# Replacements in an antibody Fv directed at UPF0235 protein QGN29_02505

Target, UPF0235 protein QGN29_02505 from Temperatibacter marinus: MAISLLDDYISVAIKAYPASKINRVMKPIVNDAGESYIHVYTTKAAEKGKANKAIINLLSEEWGLPKNSIHVARGEASRFKMIKITSHINERFALLQNWVKENN

Starting Fv, numbered sequentially along each chain: VH: EVQLVESGGGLVQPGGSLRLSCAASGFTSSNYVDHWVRQAPGKGLEWVASIIANVDLISYADSVKGRFTISADTSKNTAYLQMNSLRAEDTAVYYCARGDLGHGIFRQYMDYWGQGTLVTVSS VL: DIQMTQSPSSLSASVGDRVTITCRASQSIENFLAWYQQKPGKAPKLLIYSASKLQSGVPSRFSGSRSGTDFTLTISSLQPEDFATYYCQQDYSSPFTFGQGTKVEIK

Predicted complex (target, then binder):
Amino acid sequence: MAISLLDDYISVAIKAYPASKINRVMKPIVNDAGESYIHVYTTKAAEKGKANKAIINLLSEEWGLPKNSIHVARGEASRFKMIKITSHINERFALLQNWVKENN
Amino acid sequence: EVQLVESGGGLVQPGGSLRLSCAASGFTSSNYVDHWVRQAPGKGLEWVASIIANVDLISYADSVKGRFTISADTSKNTAYLQMNSLRAEDTAVYYCARGDLGHGIFRQYMDYWGQGTLVTVSS
Amino acid sequence: DIQMTQSPSSLSASVGDRVTITCRASQSIENFLAWYQQKPGKAPKLLIYSASKLQSGVPSRFSGSRSGTDFTLTISSLQPEDFATYYCQQDYSSPFTFGQGTKVEIK
């Protein structure tokens, strides 16, 4: 649910927490509406793409994935964002599915 | 204490086969990648193959595609390299190596190495 | 395939010298670069990962840096145990290619 494999990219649903005290990436937690998000905490402010760059950097570091394959596709000004992962998507999706199922 | 131990090397004729094993012990993480890396006498390191066993993701160097098969038995903490149609240029010390995917699930650098096992392909 | 070109192929140095080894990638690999040390008759040992991060247990005299597709391993003050062959390796995409190696010898 937090990740989906499409024809030419992986779709990743995240909830962003700008201006946090720590940097952290957390595996999905189902909310009261039954929605599933990867939670990304960044110390960077919520302004003018600073949080979006920090989110890409944190996901790149958490997964060991090149930054140039990670894009904010929707929700650039929203705490609820859709991330695209491009290139090698079948292999990357299998690993991300396994990562999502592991405990925090 | 973590350890990787290779076995199965030896002398074999061209066209022959060998199966290498890499027995792992002392590792607590189930999230890892196993590699085979070889080194011909007096030469540099050459990546051969990788397996991420828990998701069955496998890759090979072009020089060994169709001749070598990497596999794993996670219940035995052991990775294997089945080498068929061996050639003189396959003569090398074969190292197994393991990467800890806890540092990043797509990182392929090699935290731990075994001692190596010698494969000699000669008439 | 991503080609990794190391220079020099060999160098001679004295204990206490500052040693610099370079590795160039044939395309952008971001920071997906590791450095290994190999002593004769021994397995390689990881020194640096992610271009500049020091592996646990590796002495602080080792450092790594990146400028574009050029990567540098530096030994700030060479010690007797540092005479070895050094390899870079990209982990950006398969095949996970190594440089050809740089042999550091006693002068």

Every structure and binding outcome described here was computed, and none was measured.

## Heavy-chain G104P and I105L

The candidate bearing heavy-chain G104P and I105L was predicted to bind far worse than the reference, initially the starting Fv. In CDR-H3, G104 had grazed target E62, W63 and G64, while I105 made a backbone hydrogen bond with target W63 and packed against W63, L95, L96 and W99. No reliable pose emerged, and neither replacement could be blamed alone.

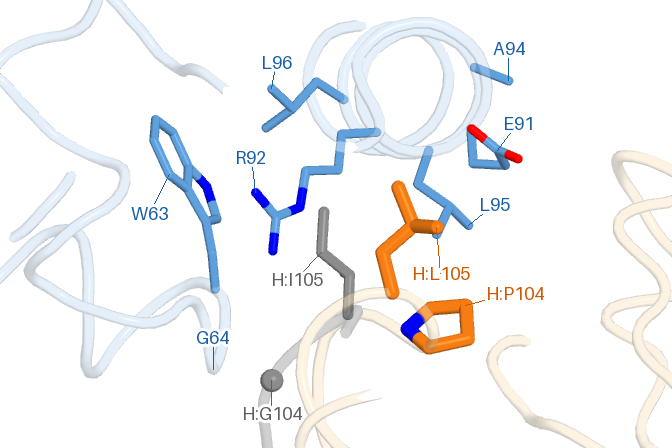
Heavy-chain G104P and I105L overlaid on the reference pose near target W63 and L95, with old side chains gray, new ones orange and target residues blue. Only one of the repeated predictions is pictured each time, with dashes for its possible hydrogen bonds; a bond that most other predictions lack is treated as absent in the text.

## Heavy-chain G104R and light-chain F32L

Heavy-chain G104R with light-chain F32L seemed to diminish predicted affinity sharply. Light-chain F32 had covered target G64, L65 and P66. The candidate could not be placed confidently, perhaps because arginine crowded the site or leucine covered that loop poorly.

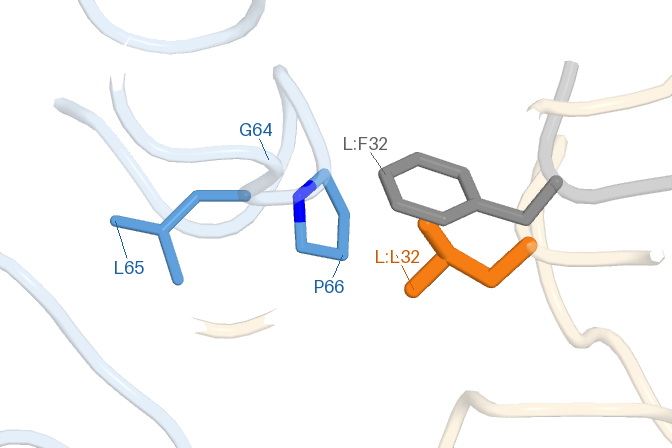
Light-chain F32L beside target G64, L65 and P66.

## Heavy-chain L57K

Heavy-chain L57K gave roughly unchanged predicted affinity and was not retained. In CDR-H2, leucine had rested against target E91 and L95. Lysine formed a salt bridge with E91 but left L95, suggesting an even trade of nonpolar contact for charge pairing.

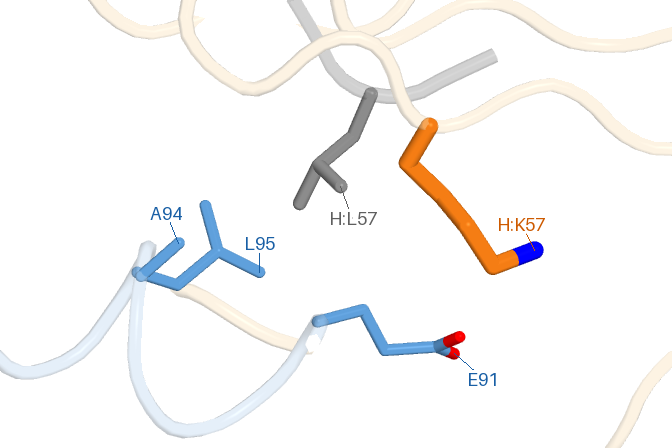
Heavy-chain L57K beside target E91, A94 and L95.

## Light-chain E30W

The outcome of light-chain E30W was a large predicted loss of binding. This CDR-L1 glutamate had lain against target P66 and K67 and hydrogen-bonded to the backbone of K67 and N68. Tryptophan is bulkier and cannot accept such bonds, which may explain why no dependable pose was found.

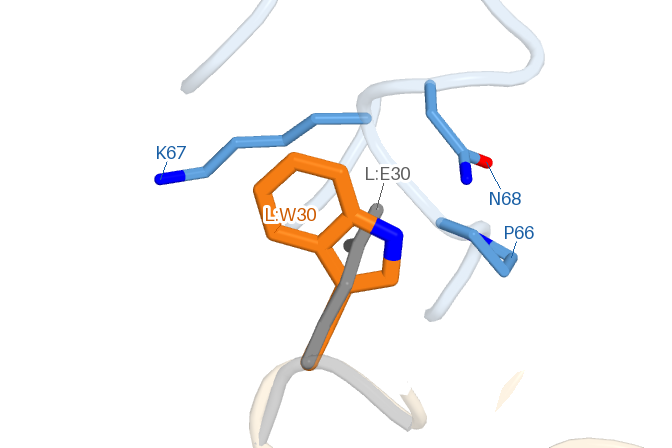
Light-chain E30W overlaid on the reference pose near target P66, K67 and N68.

## Heavy-chain R107N

Given heavy-chain R107N, the candidate was expected to surpass the reference in binding, and it became the new reference. Asparagine preserved this CDR-H3 position's packing against target G64 and added a hydrogen bond to its backbone, plausibly suiting a short polar side chain. Heavy-chain N31 also gained hydrogen bonds to target N98 and E102, although some packing against target L95 and P66 was lost.

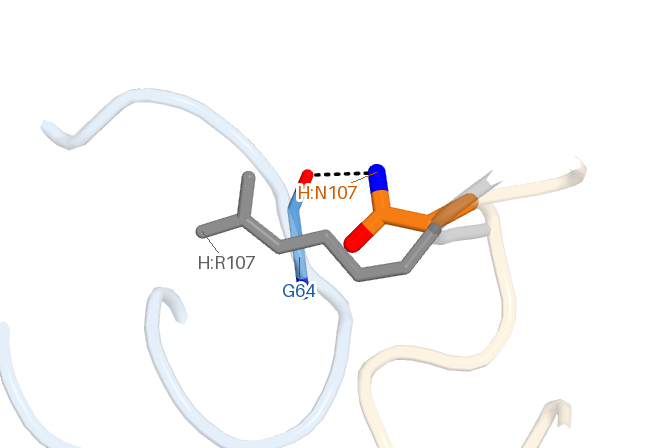
Heavy-chain R107N beside target G64.

## Heavy-chain I105P

The heavy-chain I105P candidate was dropped for weaker predicted binding. Proline, lacking an amide hydrogen, still touched target W63 and W99 but lost the backbone bond to W63 and the contact with L96. Heavy-chain F106 and N107 also lost their hydrogen bonds to the target, suggesting a disturbance along the loop.

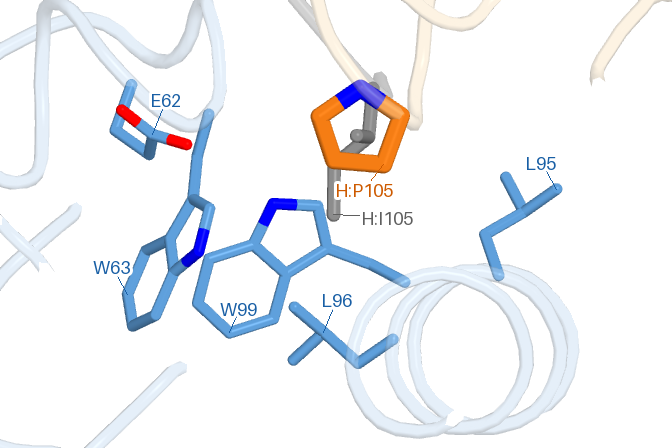
Heavy-chain I105P near target W63, L96 and W99.

## Heavy-chain I105F

The binder bearing heavy-chain I105F greatly underperformed the reference in the predictions. Isoleucine had fitted against target W63, L96 and W99. An aromatic ring may have been too large there, although no trustworthy pose was available to show this.

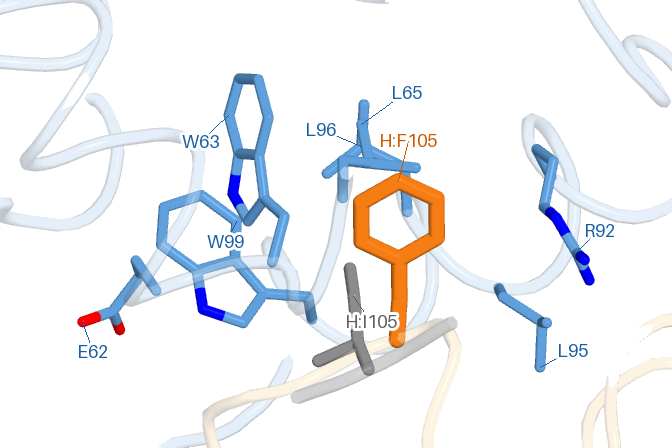
Heavy-chain I105F near target W63, L95, L96 and W99.

## Heavy-chain N54K and L57I

Heavy-chain N54K with L57I appeared to reduce predicted affinity severely. In CDR-H2, N54 had only brushed target N98, whereas lysine packed against it and formed a salt bridge with target E102. Heavy-chain I57 kept contact with target E91 and added L95. These gains did not explain the decline, but heavy-chain N107 lost its bond and packing with target G64, which may have outweighed them.

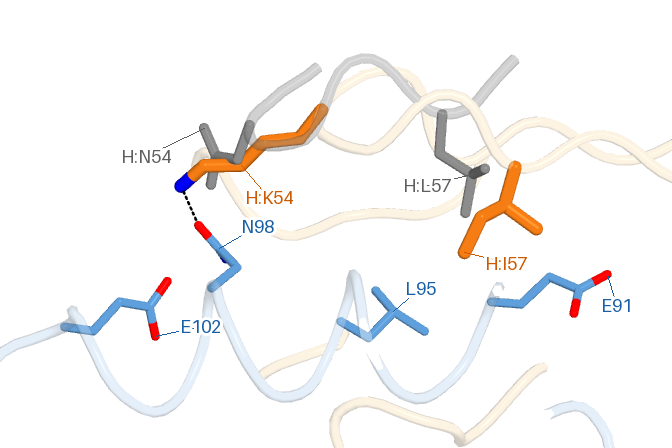
Heavy-chain N54K and L57I near target E91, L95, N98 and E102.

## Light-chain F32W

Light-chain F32W produced a large loss of predicted affinity. Phenylalanine had sat against target L65 and P66, while the tryptophan candidate had no convincing placement. The larger ring possibly did not fit beside this loop.

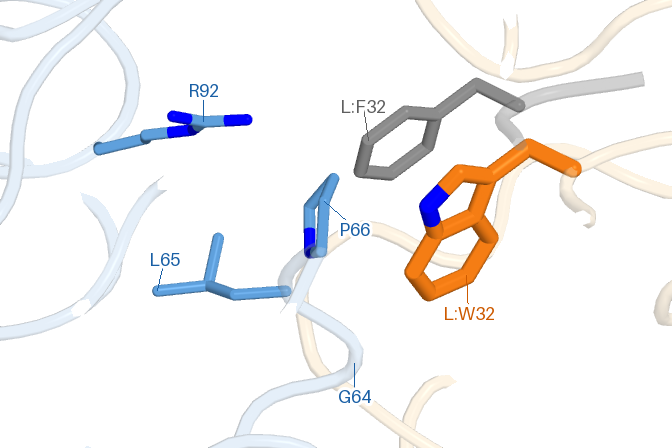
Light-chain F32W near target G64, L65 and P66.

## Heavy-chain I105T and F106L

The outcome of heavy-chain I105T with F106L was a steep fall in predicted binding. Like I105, F106 had bonded to the target W63 backbone, and it nestled among target W63, L65, I85, R92, L95 and L96. Both replacements reduced nonpolar surface, a plausible reason why no credible complex resulted.

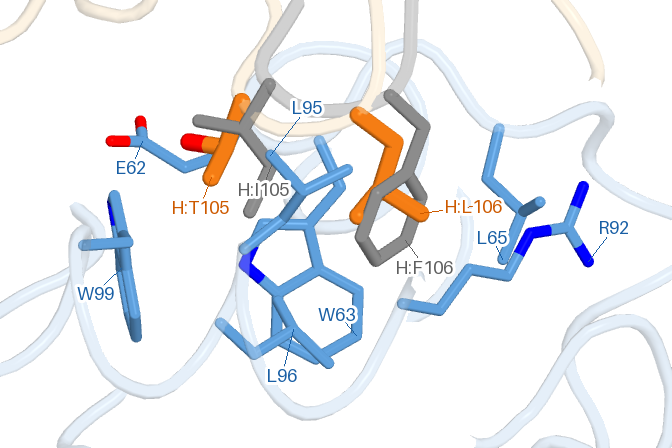
Heavy-chain I105T and F106L near target W63, L65, L96 and W99.

## Heavy-chain N107S and light-chain E30G

Given heavy-chain N107S and light-chain E30G, the candidate was expected to fall far short of the reference. There, heavy-chain N107 bonded to target G64, and light-chain E30 formed a salt bridge with target R92. Both polar anchors may have been lost, but the new pose was too uncertain to interpret.

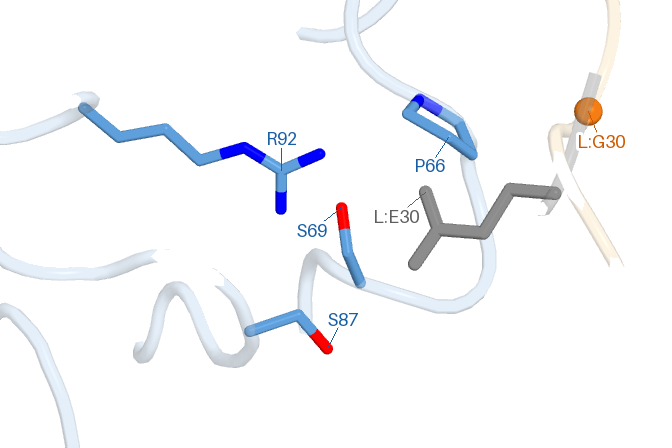
Light-chain E30G near target P66 and R92.

## Heavy-chain N107F

The heavy-chain N107F candidate was set aside as a weaker predicted binder. Phenylalanine still packed against target G64 but could not hydrogen-bond to it, which probably accounted for the decline.

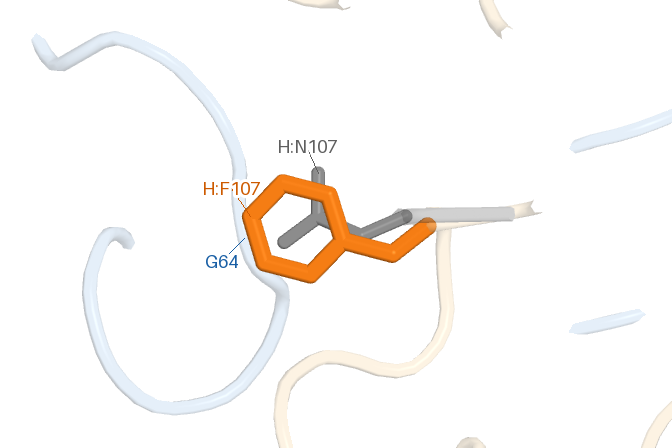
Heavy-chain N107F beside target G64.

## Heavy-chain I105F and F106W

The binder bearing heavy-chain I105F and F106W was computed to perform far below the reference. The original pair had occupied the hydrophobic surface around target W63 and L96, and the larger pair yielded no reliable pose. Because I105F alone had fared similarly, the effect of F106W remained unresolved.

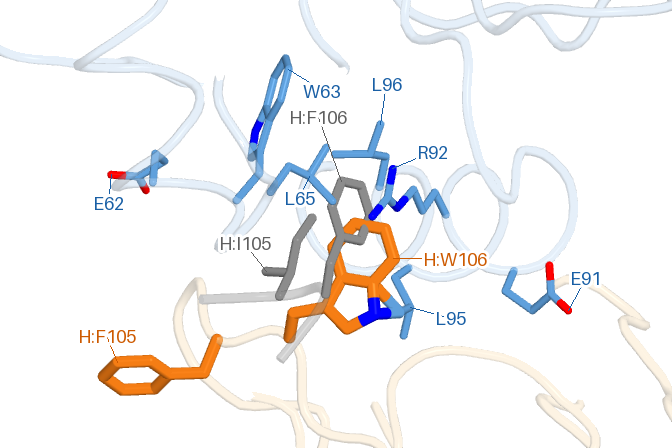
Heavy-chain I105F and F106W near target W63, R92, L95 and L96.

## Heavy-chain G104K and F106Y

Heavy-chain G104K with F106Y seemed to weaken modelled affinity greatly. Glycine had skimmed target E61 through G64, next to the largely nonpolar site of heavy-chain F106. Crowding by lysine or burial of the tyrosine hydroxyl could have been responsible, but the candidate had no clear placement.

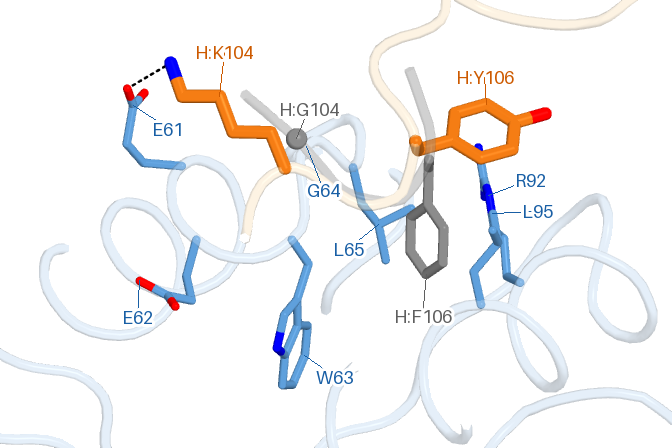
Heavy-chain G104K and F106Y near target E61, W63, G64 and L65.

## Heavy-chain F106G

Heavy-chain F106G led to a large drop in predicted affinity. Glycine retained the backbone bond to target W63 but gave up all the ring's packing, so that bond alone appeared insufficient. The heavy-chain N107 bond to target G64 and the light-chain E30 bridge to target R92 also disappeared.

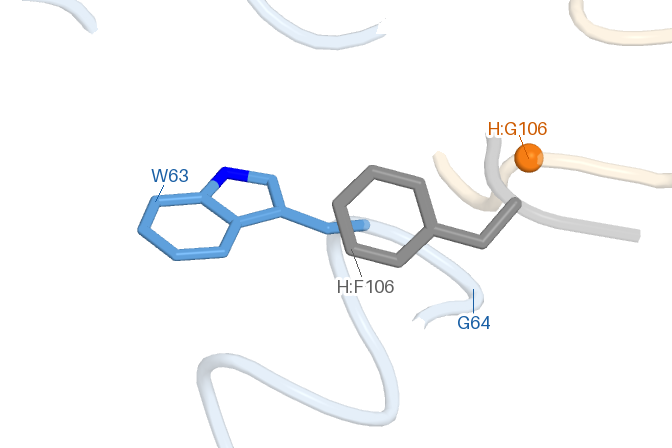
Heavy-chain F106G near target W63 and G64, with the old binder overlaid on the new pose.

## Light-chain E30A

The outcome of light-chain E30A was a predicted loss of binding. Alanine gave up the salt bridge with target R92 and only grazed target P66, suggesting that the carboxylate mattered.

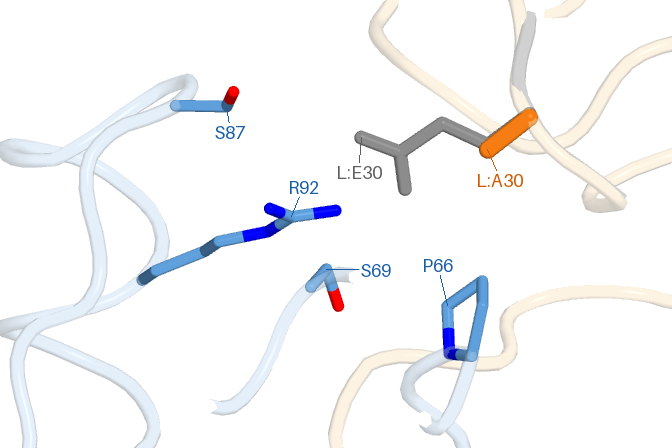
Light-chain E30A near target P66 and R92.

## Heavy-chain N107V

With heavy-chain N107V, the candidate was expected to bind much less well than the reference. Valine lost the hydrogen bond to target G64 and, unlike phenylalanine, scarcely reached that residue. Heavy-chain N31 also lost its bond to target N98, which may have deepened the decline.

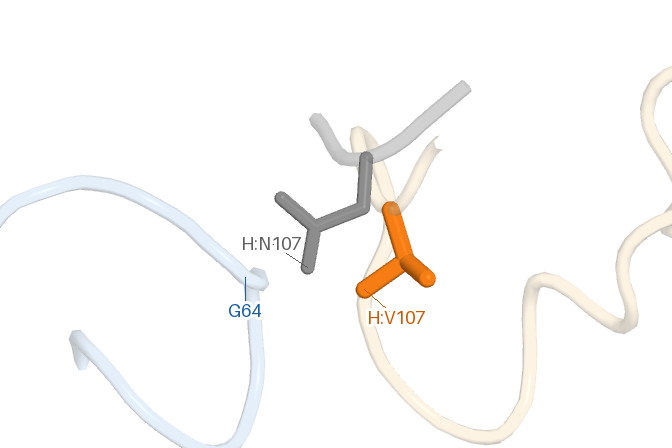
Heavy-chain N107V beside target G64.

## Heavy-chain N54K and N107R

The candidate with heavy-chain N54K and N107R was kept as the new reference for its stronger predicted binding. Lysine again lay against target N98 and paired with E102, while the restored arginine touched target G64 without asparagine's hydrogen bond. Heavy-chain V55 and I105 regained target L95, and light-chain E30 traded its bridge with target R92 for contact with P66.

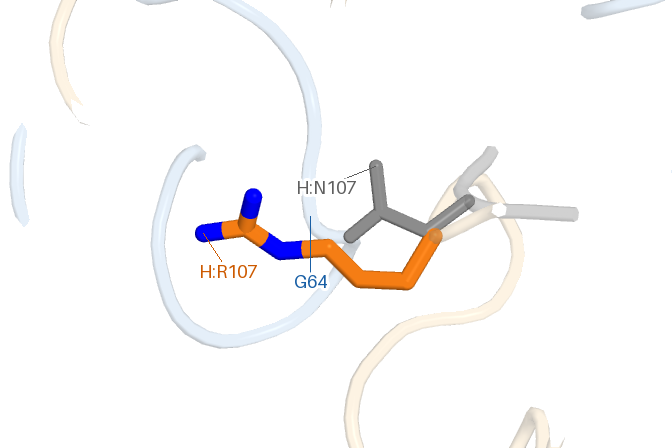
Heavy-chain N107R beside target G64.

## The resulting design and the target's preferences

This last candidate was the best overall: VH: EVQLVESGGGLVQPGGSLRLSCAASGFTSSNYVDHWVRQAPGKGLEWVASIIAKVDLISYADSVKGRFTISADTSKNTAYLQMNSLRAEDTAVYYCARGDLGHGIFRQYMDYWGQGTLVTVSS VL: DIQMTQSPSSLSASVGDRVTITCRASQSIENFLAWYQQKPGKAPKLLIYSASKLQSGVPSRFSGSRSGTDFTLTISSLQPEDFATYYCQQDYSSPFTFGQGTKVEIK

It differed from the start only by heavy-chain N54K and was predicted to bind far better, with moderate confidence in the modelled interface. That comparison isolated the lysine's benefit. The benefit apparently depended on context, since the same replacement had fared poorly alongside heavy-chain I57 and N107.

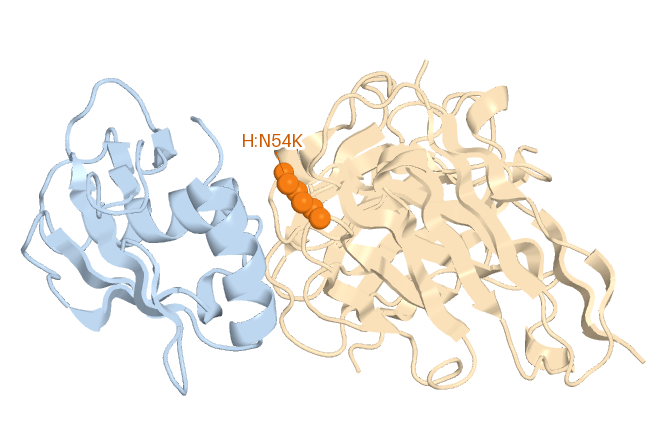
The whole final complex, with the target pale blue, the binder pale orange and the heavy-chain N54K side chain as orange spheres.

The predictions favored a core of heavy-chain I105 and F106, with a branched aliphatic side chain and a phenyl ring covering the hydrophobic patch around target W63, L95 and L96, and their backbones bonding to W63. Nonpolar heavy-chain I52, V55 and L57 added cover over target L95, and light-chain F32 and Y92 supplied aromatic contact with target P66.

Around this core, they favored a positive charge at heavy-chain 54 facing target E102, and glutamate at light-chain 30 for target R92 or the K67 and N68 backbone. Light-chain K53 paired with target E61 but was never varied. Heavy-chain 107 did best in contact with target G64, as asparagine alongside heavy-chain N54 or arginine alongside K54.

The predictions disfavored proline or phenylalanine at heavy-chain 105, removal of the ring at 106, valine or phenylalanine in place of N107, tryptophan at light-chain 30 or 32, and loss of the light-chain E30 carboxylate. Retaining heavy-chain G104 also appeared prudent, although it was only ever replaced together with another residue.